# Side-chain swaps in a minibinder against a Fibrobacter DUF4258 protein

A lone phenylalanine stood among the leucines, isoleucines and polar residues of the binding site on the target, a DUF4258 domain-containing protein from an unclassified Fibrobacter. The binder was a 93-residue design with three helices.

Target sequence: MYKGGSKQNIGVLTKAIRKGILYMNIKFSEHAKQRMHERGITEEQIIHFFVTNEGLLGLKLSDKDESNLLADALIDGKKYRLVYNAVEDILVTVFPLK

Starting binder sequence: NDEEYVEELKEILEEMVAEFEKEVDQIIEKYKGDEQEMLKQLAASLFQYIGMVKAVVRVFMKMSGALEEMMELYREAIISLLKILQEKMDAHQ

The predicted pose of the binder on its target:
């Protein structure tokens, strides 16, 4: 390991790690899978959204769980709120938006 | 020893969080007037830094048995990234 604290050392480490991030291993809770099934949303569509951020309408932190990110997304012409736990790497649930 | 690895990880994560905050400031300034592109760039930066934090913590957990302490640092770093982004986005509005 380098000395730590150096911007150059952090930059080298982050560049190497960055090549691996494109394949985020997002998990899906059983609740989220059920909601996705009801709405016709596939796991591939969710993964594509997080990889590309296409269709992103908004981001905010959950008031109830500081580990949860609320991402509003346009998927297949419809608006959804995705509840993603950033600490556990899991999609907790999905809601339709109007 | 384990405690030295924990302190080194803490320093690296604090620097990553500080770098993220600077990057968020730069994105907001660069993409003024293009709110949709700004949002996309902020999200991309957030997910990138979440991934980098995870990767660094995973490396350190292989070198040290201080798993509970390292998980605490991990959680704190992730939550800091989220809070920084929300605070910056709120202040921009």
């Amino acid at each position: 390991m380098y000395k730590g604290g150096s911007k150059q050392n952090i930059g080298v480490l982050t560049k190497a790690i960055r090549k691996g991030i494109l394949y985020m291993n997002i998990k899906f809770s059983e609740h989220a899978k059920q909601r996705m099934h009801e709405r016709g949303i596939t796991e591939e569509q969710i993964i594509h959204f997080f990889v590309t951020n296409e269709g992103l309408l908004g981001l905010k932190l959950s008031d109830k769980d500081e580990s949860n990110l609320l991402a509003d997304a346009l998927i297949d012409g419809k608006k959804y709120r995705l509840v993603y736990n950033a600490v556990e790497d899991i999609l907790v649930t999905v809601f339709p938006l109007k | 020893n384990d405690e030295e690895y924990v302190e080194e990880l803490k320093e690296i994560l604090e620097e990553m969080v500080a770098e993220f905050e600077k990057e968020v400031d730069q994105i907001i300034e660069k993409y003024k007037g293009d709110e949709q592109e700004m949002l996309k760039q902020l999200a991309a930066s957030l997910f990138q830094y979440i991934g980098m934090v995870k990767a660094v913590v995973r490396v350190f957990m292989k070198m040290s048995g201080a798993l509970e302490e390292m998980m605490e640092l991990y959680r704190e770093a992730i939550i800091s990234l989220l809070k920084i982004l929300q605070e910056k986005m709120d202040a921009h509005q």

All structures and all changes in binding were computed, and none was checked by experiment. Each mutant was made from, and compared with, the best binder so far, called the working design. Swaps always refer to binder positions.

(1) Q86N left predicted binding about the same and was not kept. On helix 3, both glutamine and the shorter asparagine rested against target Leu61, so either amide seemed able to reach it. A new hydrogen bond from binder Arg58 to target Tyr23 brought no net benefit.

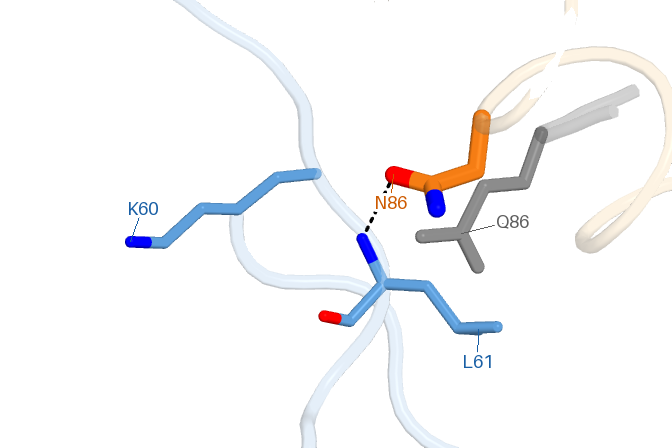
Q86N beside target Lys60 and Leu61, with the old side chain gray, the new one orange and target residues blue. Each close-up shows one of several predicted models, with close polar atoms joined by dashes; the text follows the consensus of the predictions, so the two can differ.

(2) L39F/A44Y/K54R, all on helix 2, gave a predicted loss. Leu39 had lain along target residues Leu56 to Leu59, whereas the more rigid phenylalanine met only Gly58 and Leu59. Tyr44 lacked the backbone hydrogen bond that alanine had made to target Asn53. Arg54 retained the salt bridge with target Asp89 and added hydrogen bonds to Tyr84 and the Ala86 backbone. The losses may have outweighed these additions, but no single swap could be blamed.

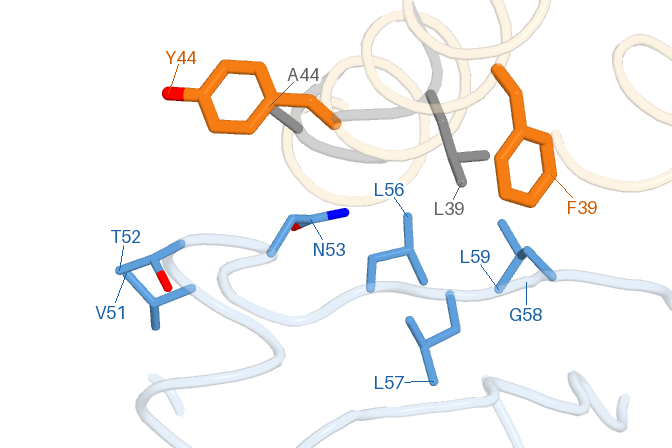
L39F and A44Y with target Val51 to Asn53 and Leu56 to Leu59.

(3) L39E was predicted to weaken binding. Glutamate only grazed the four target residues, Leu56 to Leu59, that leucine had covered. A carboxylate is costly to remove from water, and this leucine-rich stretch probably offered little in return.

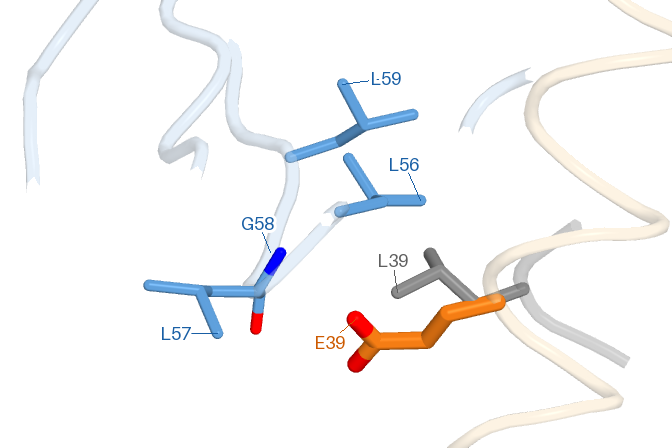
L39E with target Leu56, Leu57, Gly58 and Leu59.

(4) G51L increased predicted affinity and became the working design. Glycine on helix 2 had made only glancing contact with target Ile17 and Ile21, while leucine settled against Ile17, Tyr23 and Met24. It apparently filled a vacant hydrophobic space, which more than offset the lost contact between binder Ala55 and target Ile17.

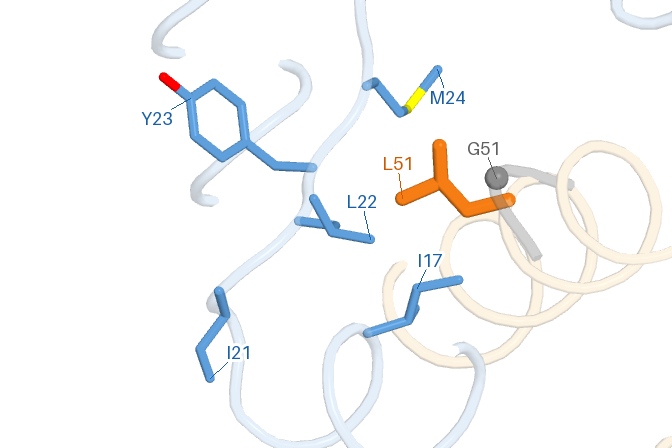
G51L with target Ile17 and Ile21 to Met24.

(5) With K10R/L51G/M61K, predicted binding was weaker. Binder positions 10 and 61 had no lasting contact with the target before or after. The return to Gly51 removed the packing against target Ile17, Tyr23 and Met24 and was the likeliest cause, although binder Tyr49 also lost a hydrogen bond to target Arg18.

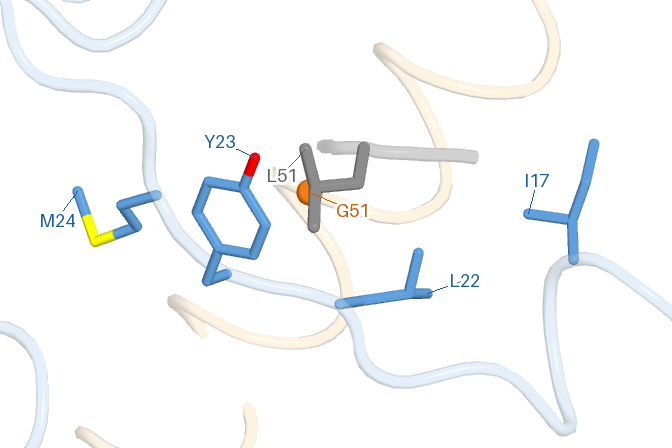
L51G with target Ile17, Leu22, Tyr23 and Met24.

(6) E19R/K54H produced a predicted gain, and both swaps were carried forward. Unlike glutamate, Arg19 reached target Ile10, and more of helix 1 engaged: binder Ile12 met target Ser6, and binder Glu15 and Met16 met target Ile10. His54 preserved lysine's contact with target Asp89 and its hydrogen bond to the Ala86 backbone, but not the one to Val87. The broader helix 1 contact was a plausible reason, though the swaps were not tested separately.

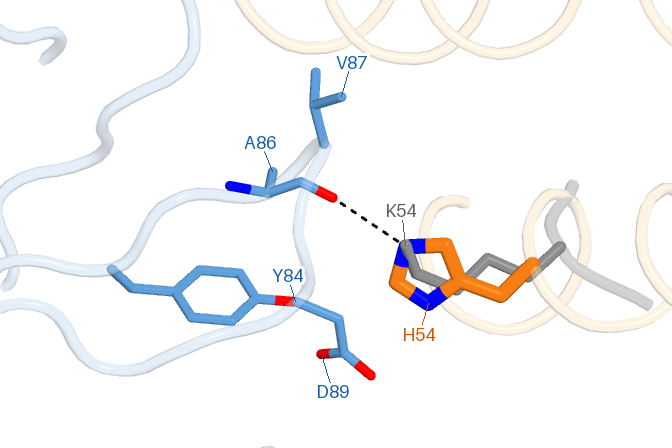
K54H with target Tyr84, Ala86, Val87 and Asp89.

(7) K40E caused a large predicted loss. Lys40 on helix 2 had only brushed target Thr52, Asn53 and Leu56, and the mutant could not be placed reliably on the target. Those sparse contacts did not explain why reversing the charge cost so much.

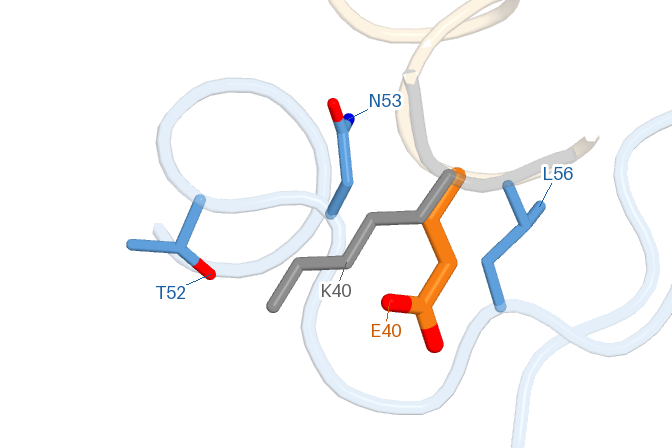
K40E laid onto the working design's pose, near target Thr52, Asn53 and Leu56.

(8) K40E/A55V/Y74E was predicted to strengthen binding and became the working design. Glu40 made a backbone hydrogen bond to target Asn53, while Val55, like alanine, hardly reached target Leu13. On helix 3, Glu74 gave up tyrosine's packing against target Val87 and its hydrogen bonds to the Ala86 and Val87 backbone. Elsewhere, binder Ala43 met target Leu59, and binder Arg75 formed a hydrogen bond to target Ser67. Since K40E alone had been strongly unfavorable, its effect seemed to depend on the accompanying swaps, and none could be credited individually.

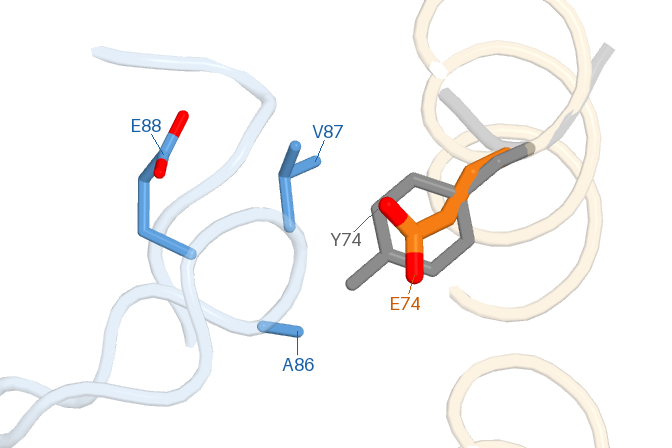
Y74E with target Ala86, Val87 and Glu88.

(9) Predicted affinity decreased with E40Q/M52E/I79V. Gln40 lost the backbone hydrogen bond to target Asn53, whereas Val79 maintained the contact with target Glu66. Met52 on helix 2 had lain against target Leu13 and Ile17; glutamate instead touched Thr14 and Ile17 and formed a salt bridge with Arg18. Binder Arg19 came close to that same positive residue, and helix 1 lost contacts with target Ser6 and Ile10. The salt bridge may have been too little to offset repulsion and poorer packing.

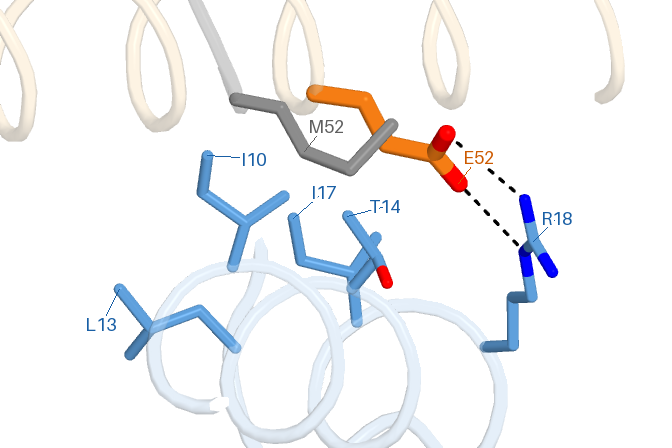
M52E with target Ile10, Leu13, Thr14, Ile17 and Arg18.

(10) E8D was predicted to be harmless but offered no advance, so it was not kept. The shorter acid on helix 1 stayed against target Tyr2 and added a hydrogen bond to it. Binder Leu39 and Ala43 lost contact with target Leu59, perhaps cancelling any benefit.

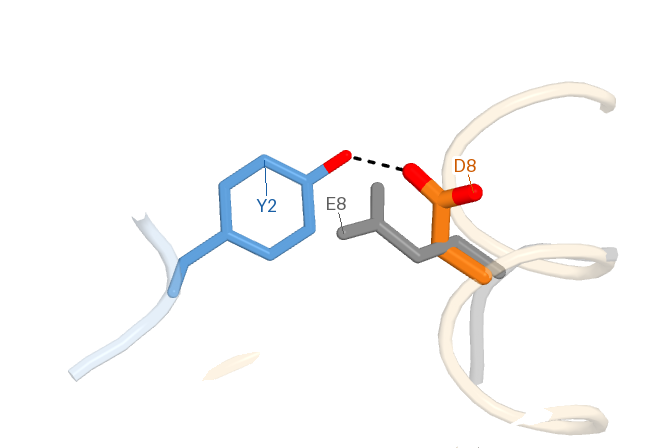
E8D with target Tyr2.

(11) L46I made no appreciable difference to predicted binding, and Leu46 stayed. Leucine on helix 2 had pressed against target Leu69, which the beta-branched isoleucine scarcely reached. Other contacts shifted in ways that may have compensated: binder Ile50 replaced Leu82 against target Ala86, and binder Ile79 gained target Ser67 and Val87.

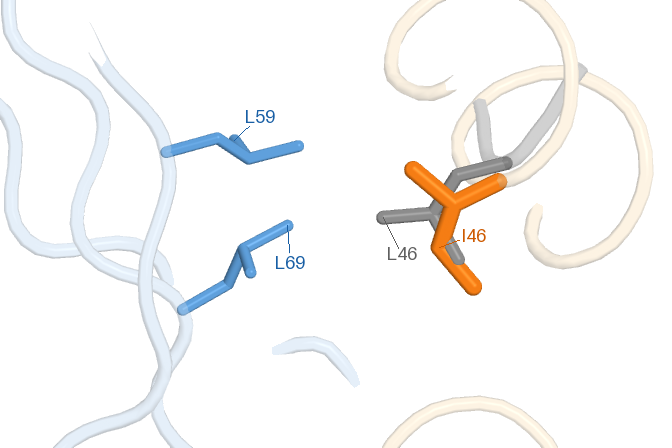
L46I with target Leu59 and Leu69.

(12) For L39M/F47L/R75Y, predicted binding was far weaker. Phe47 on helix 2 had spanned target Met24, Phe50, Asn53 and Leu69, but the smaller leucine reached only the first two. Met39 lost target Leu57 and Leu59. On helix 3, Tyr75 exchanged arginine's salt bridge with target Glu66 for a hydrogen bond and lost the bond to Ser67. Three parts of the interface thinned at once, and their shares of the loss remained unknown.

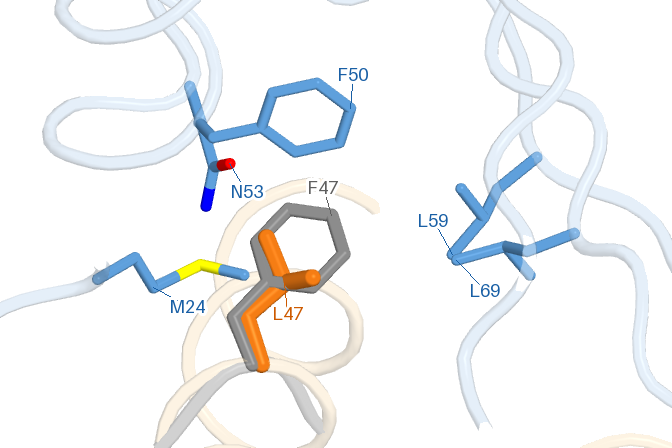
F47L with target Met24, Phe50, Asn53, Leu59 and Leu69.

(13) E8A/I78V left predicted affinity essentially unchanged and was not adopted. Ala8 no longer reached target Tyr2, suggesting that this contact mattered little. On helix 3, valine covered target Ala86 and Val87 as isoleucine had, despite having one carbon fewer.

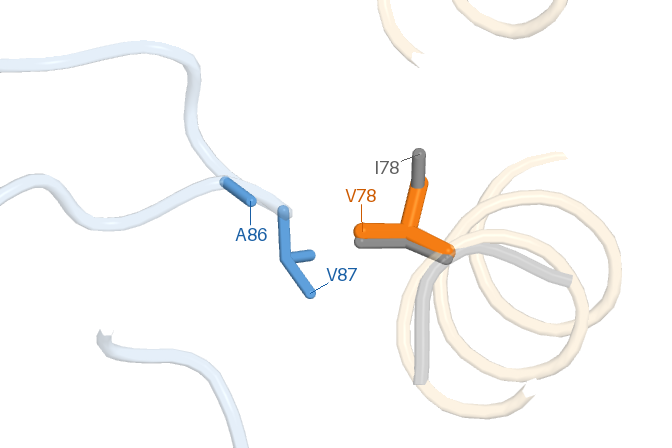
I78V with target Ala86 and Val87.

(14) L46F/H54F was predicted to be very harmful. No dependable binding arrangement emerged, so the new contacts were unknown. Phenylalanine might have crowded target Leu69 at position 46, and at position 54 its ring could not supply a hydrogen bond to the target Ala86 backbone as histidine's could. Either swap, or both, could have been responsible.

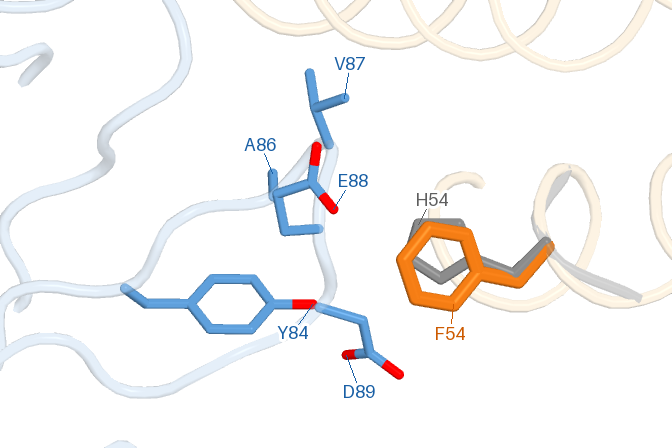
H54F laid onto the working design's pose, near target Tyr84 and Ala86 to Asp89.

(15) I78Q/Q86Y sharply decreased predicted affinity, and the mutant's position on the target was uncertain. Ile78 had covered target Ala86 and Val87, and Gln86 had touched target Leu61. A polar amide on the first, nonpolar patch or a bulky ring at the second might have disrupted the fit of helix 3.

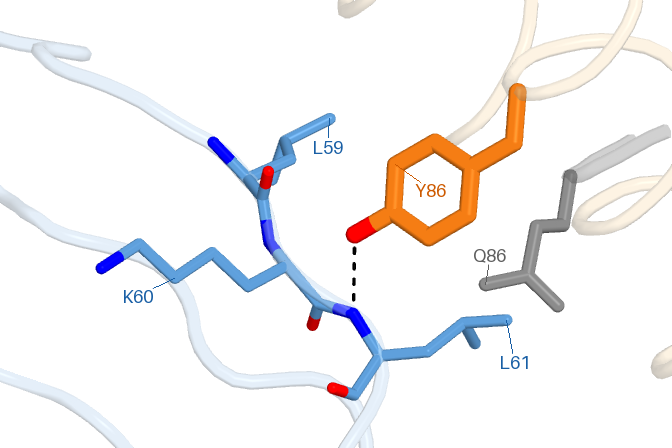
Q86Y with target Leu59, Lys60 and Leu61.

(16) N1S/R19E/A44G was predicted to be neutral and was not kept. Binder residue 1 stayed clear of the target. Glu19 lost arginine's contacts with target Lys7 and Ile10, and other helix 1 contacts lapsed. However, Gly44 made a backbone hydrogen bond to target Asn53, which alanine had only skimmed, and binder Gln48 and Met52 met target Arg18. Helix 2 may thus have compensated for helix 1.

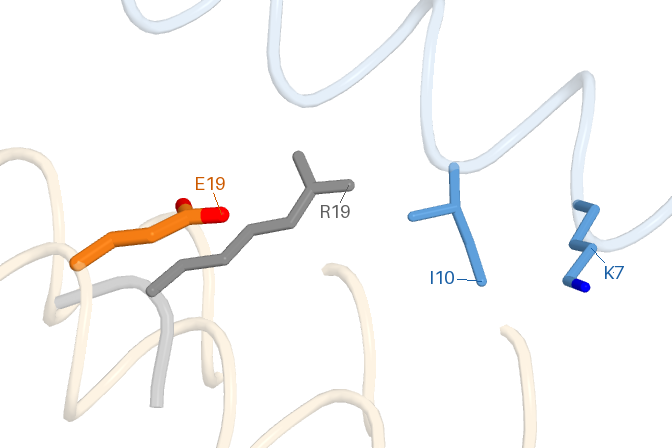
R19E with target Lys7 and Ile10.

(17) G33D gave neither a predicted gain nor a loss, leaving the working design unchanged. Neither residue at this binder loop position engaged the target, which probably explained the tolerance for an added charge.

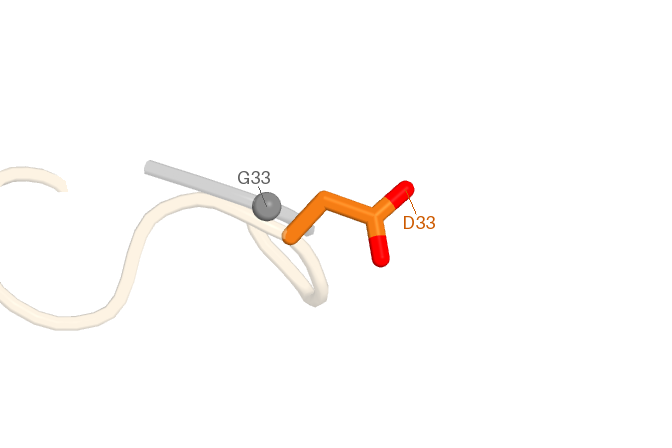
G33D, with no target residue near enough to be drawn.

(18) G33D/L51G was predicted to weaken binding. Asp33 remained away from the target. Leu51 had contacted target Ile17, Leu22, Tyr23 and Met24, whereas glycine merely grazed Leu22, and helix 1 also lost contacts with target Tyr2 and Ile10. Because G33D alone had been neutral, the loss pointed to removal of the leucine.

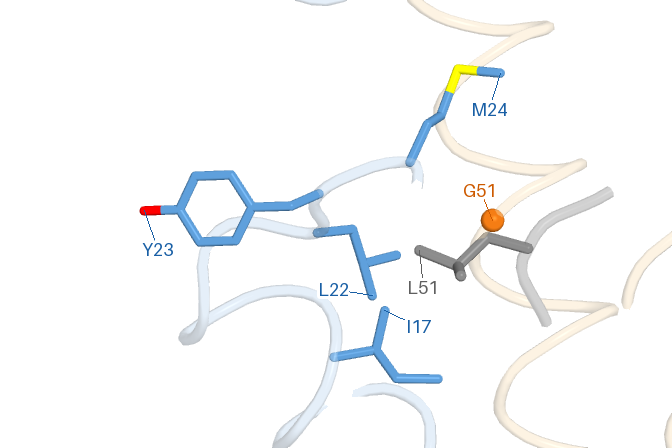
L51G beside target Ile17 and Leu22 to Met24.

The best design overall was mutant 8, which carried E19R/K40E/G51L/K54H/A55V/Y74E relative to the start. Its predicted binding was far stronger than that of the starting binder, and its interface was modelled with confidence.

Final binder sequence: NDEEYVEELKEILEEMVARFEKEVDQIIEKYKGDEQEMLEQLAASLFQYILMVHVVVRVFMKMSGALEEMMELEREAIISLLKILQEKMDAHQ

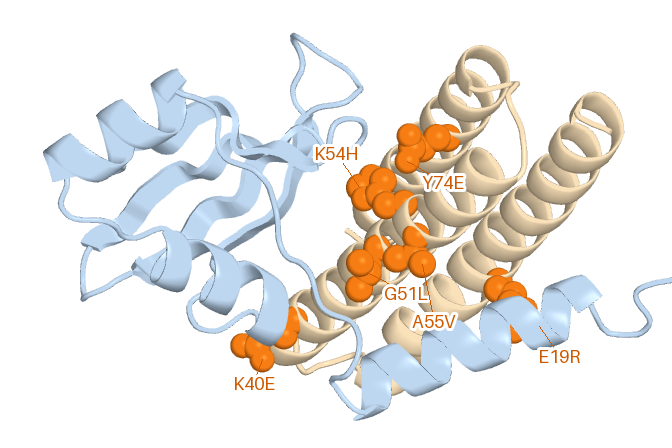
The final complex, with the target pale blue, the binder pale orange and side chains that differ from the start as orange spheres.

The predictions favored a hydrophobic face on binder helix 2. The clearest case was Leu51 against target Ile17 and Leu22 to Met24. It was joined by Leu39 along target Leu56 to Leu59, aromatic Phe47 against target Phe50 and its neighbors, and Met52 on target Leu13 and Ile17. Leucine or isoleucine served at binder position 46, and isoleucine or valine at 78.

Around this face, the predictions favored polar partners: a hydrogen-bond donor such as His54 near the target Ala86 backbone, and positive Arg75 and Lys83 beside target Glu66. Helix 1 added contact around target Ile10 but seemed more adaptable, and binder Glu40 was favored only together with Val55 and Glu74.

The predictions argued most directly against glycine at binder position 51 and glutamate at 39. Less certainly, because the swaps came in groups, they disfavored a smaller residue at 47, an acid at 52, loss of the charge at 75, a polar residue at 78, and phenylalanine or tyrosine at 39, 44, 46, 54 or 86.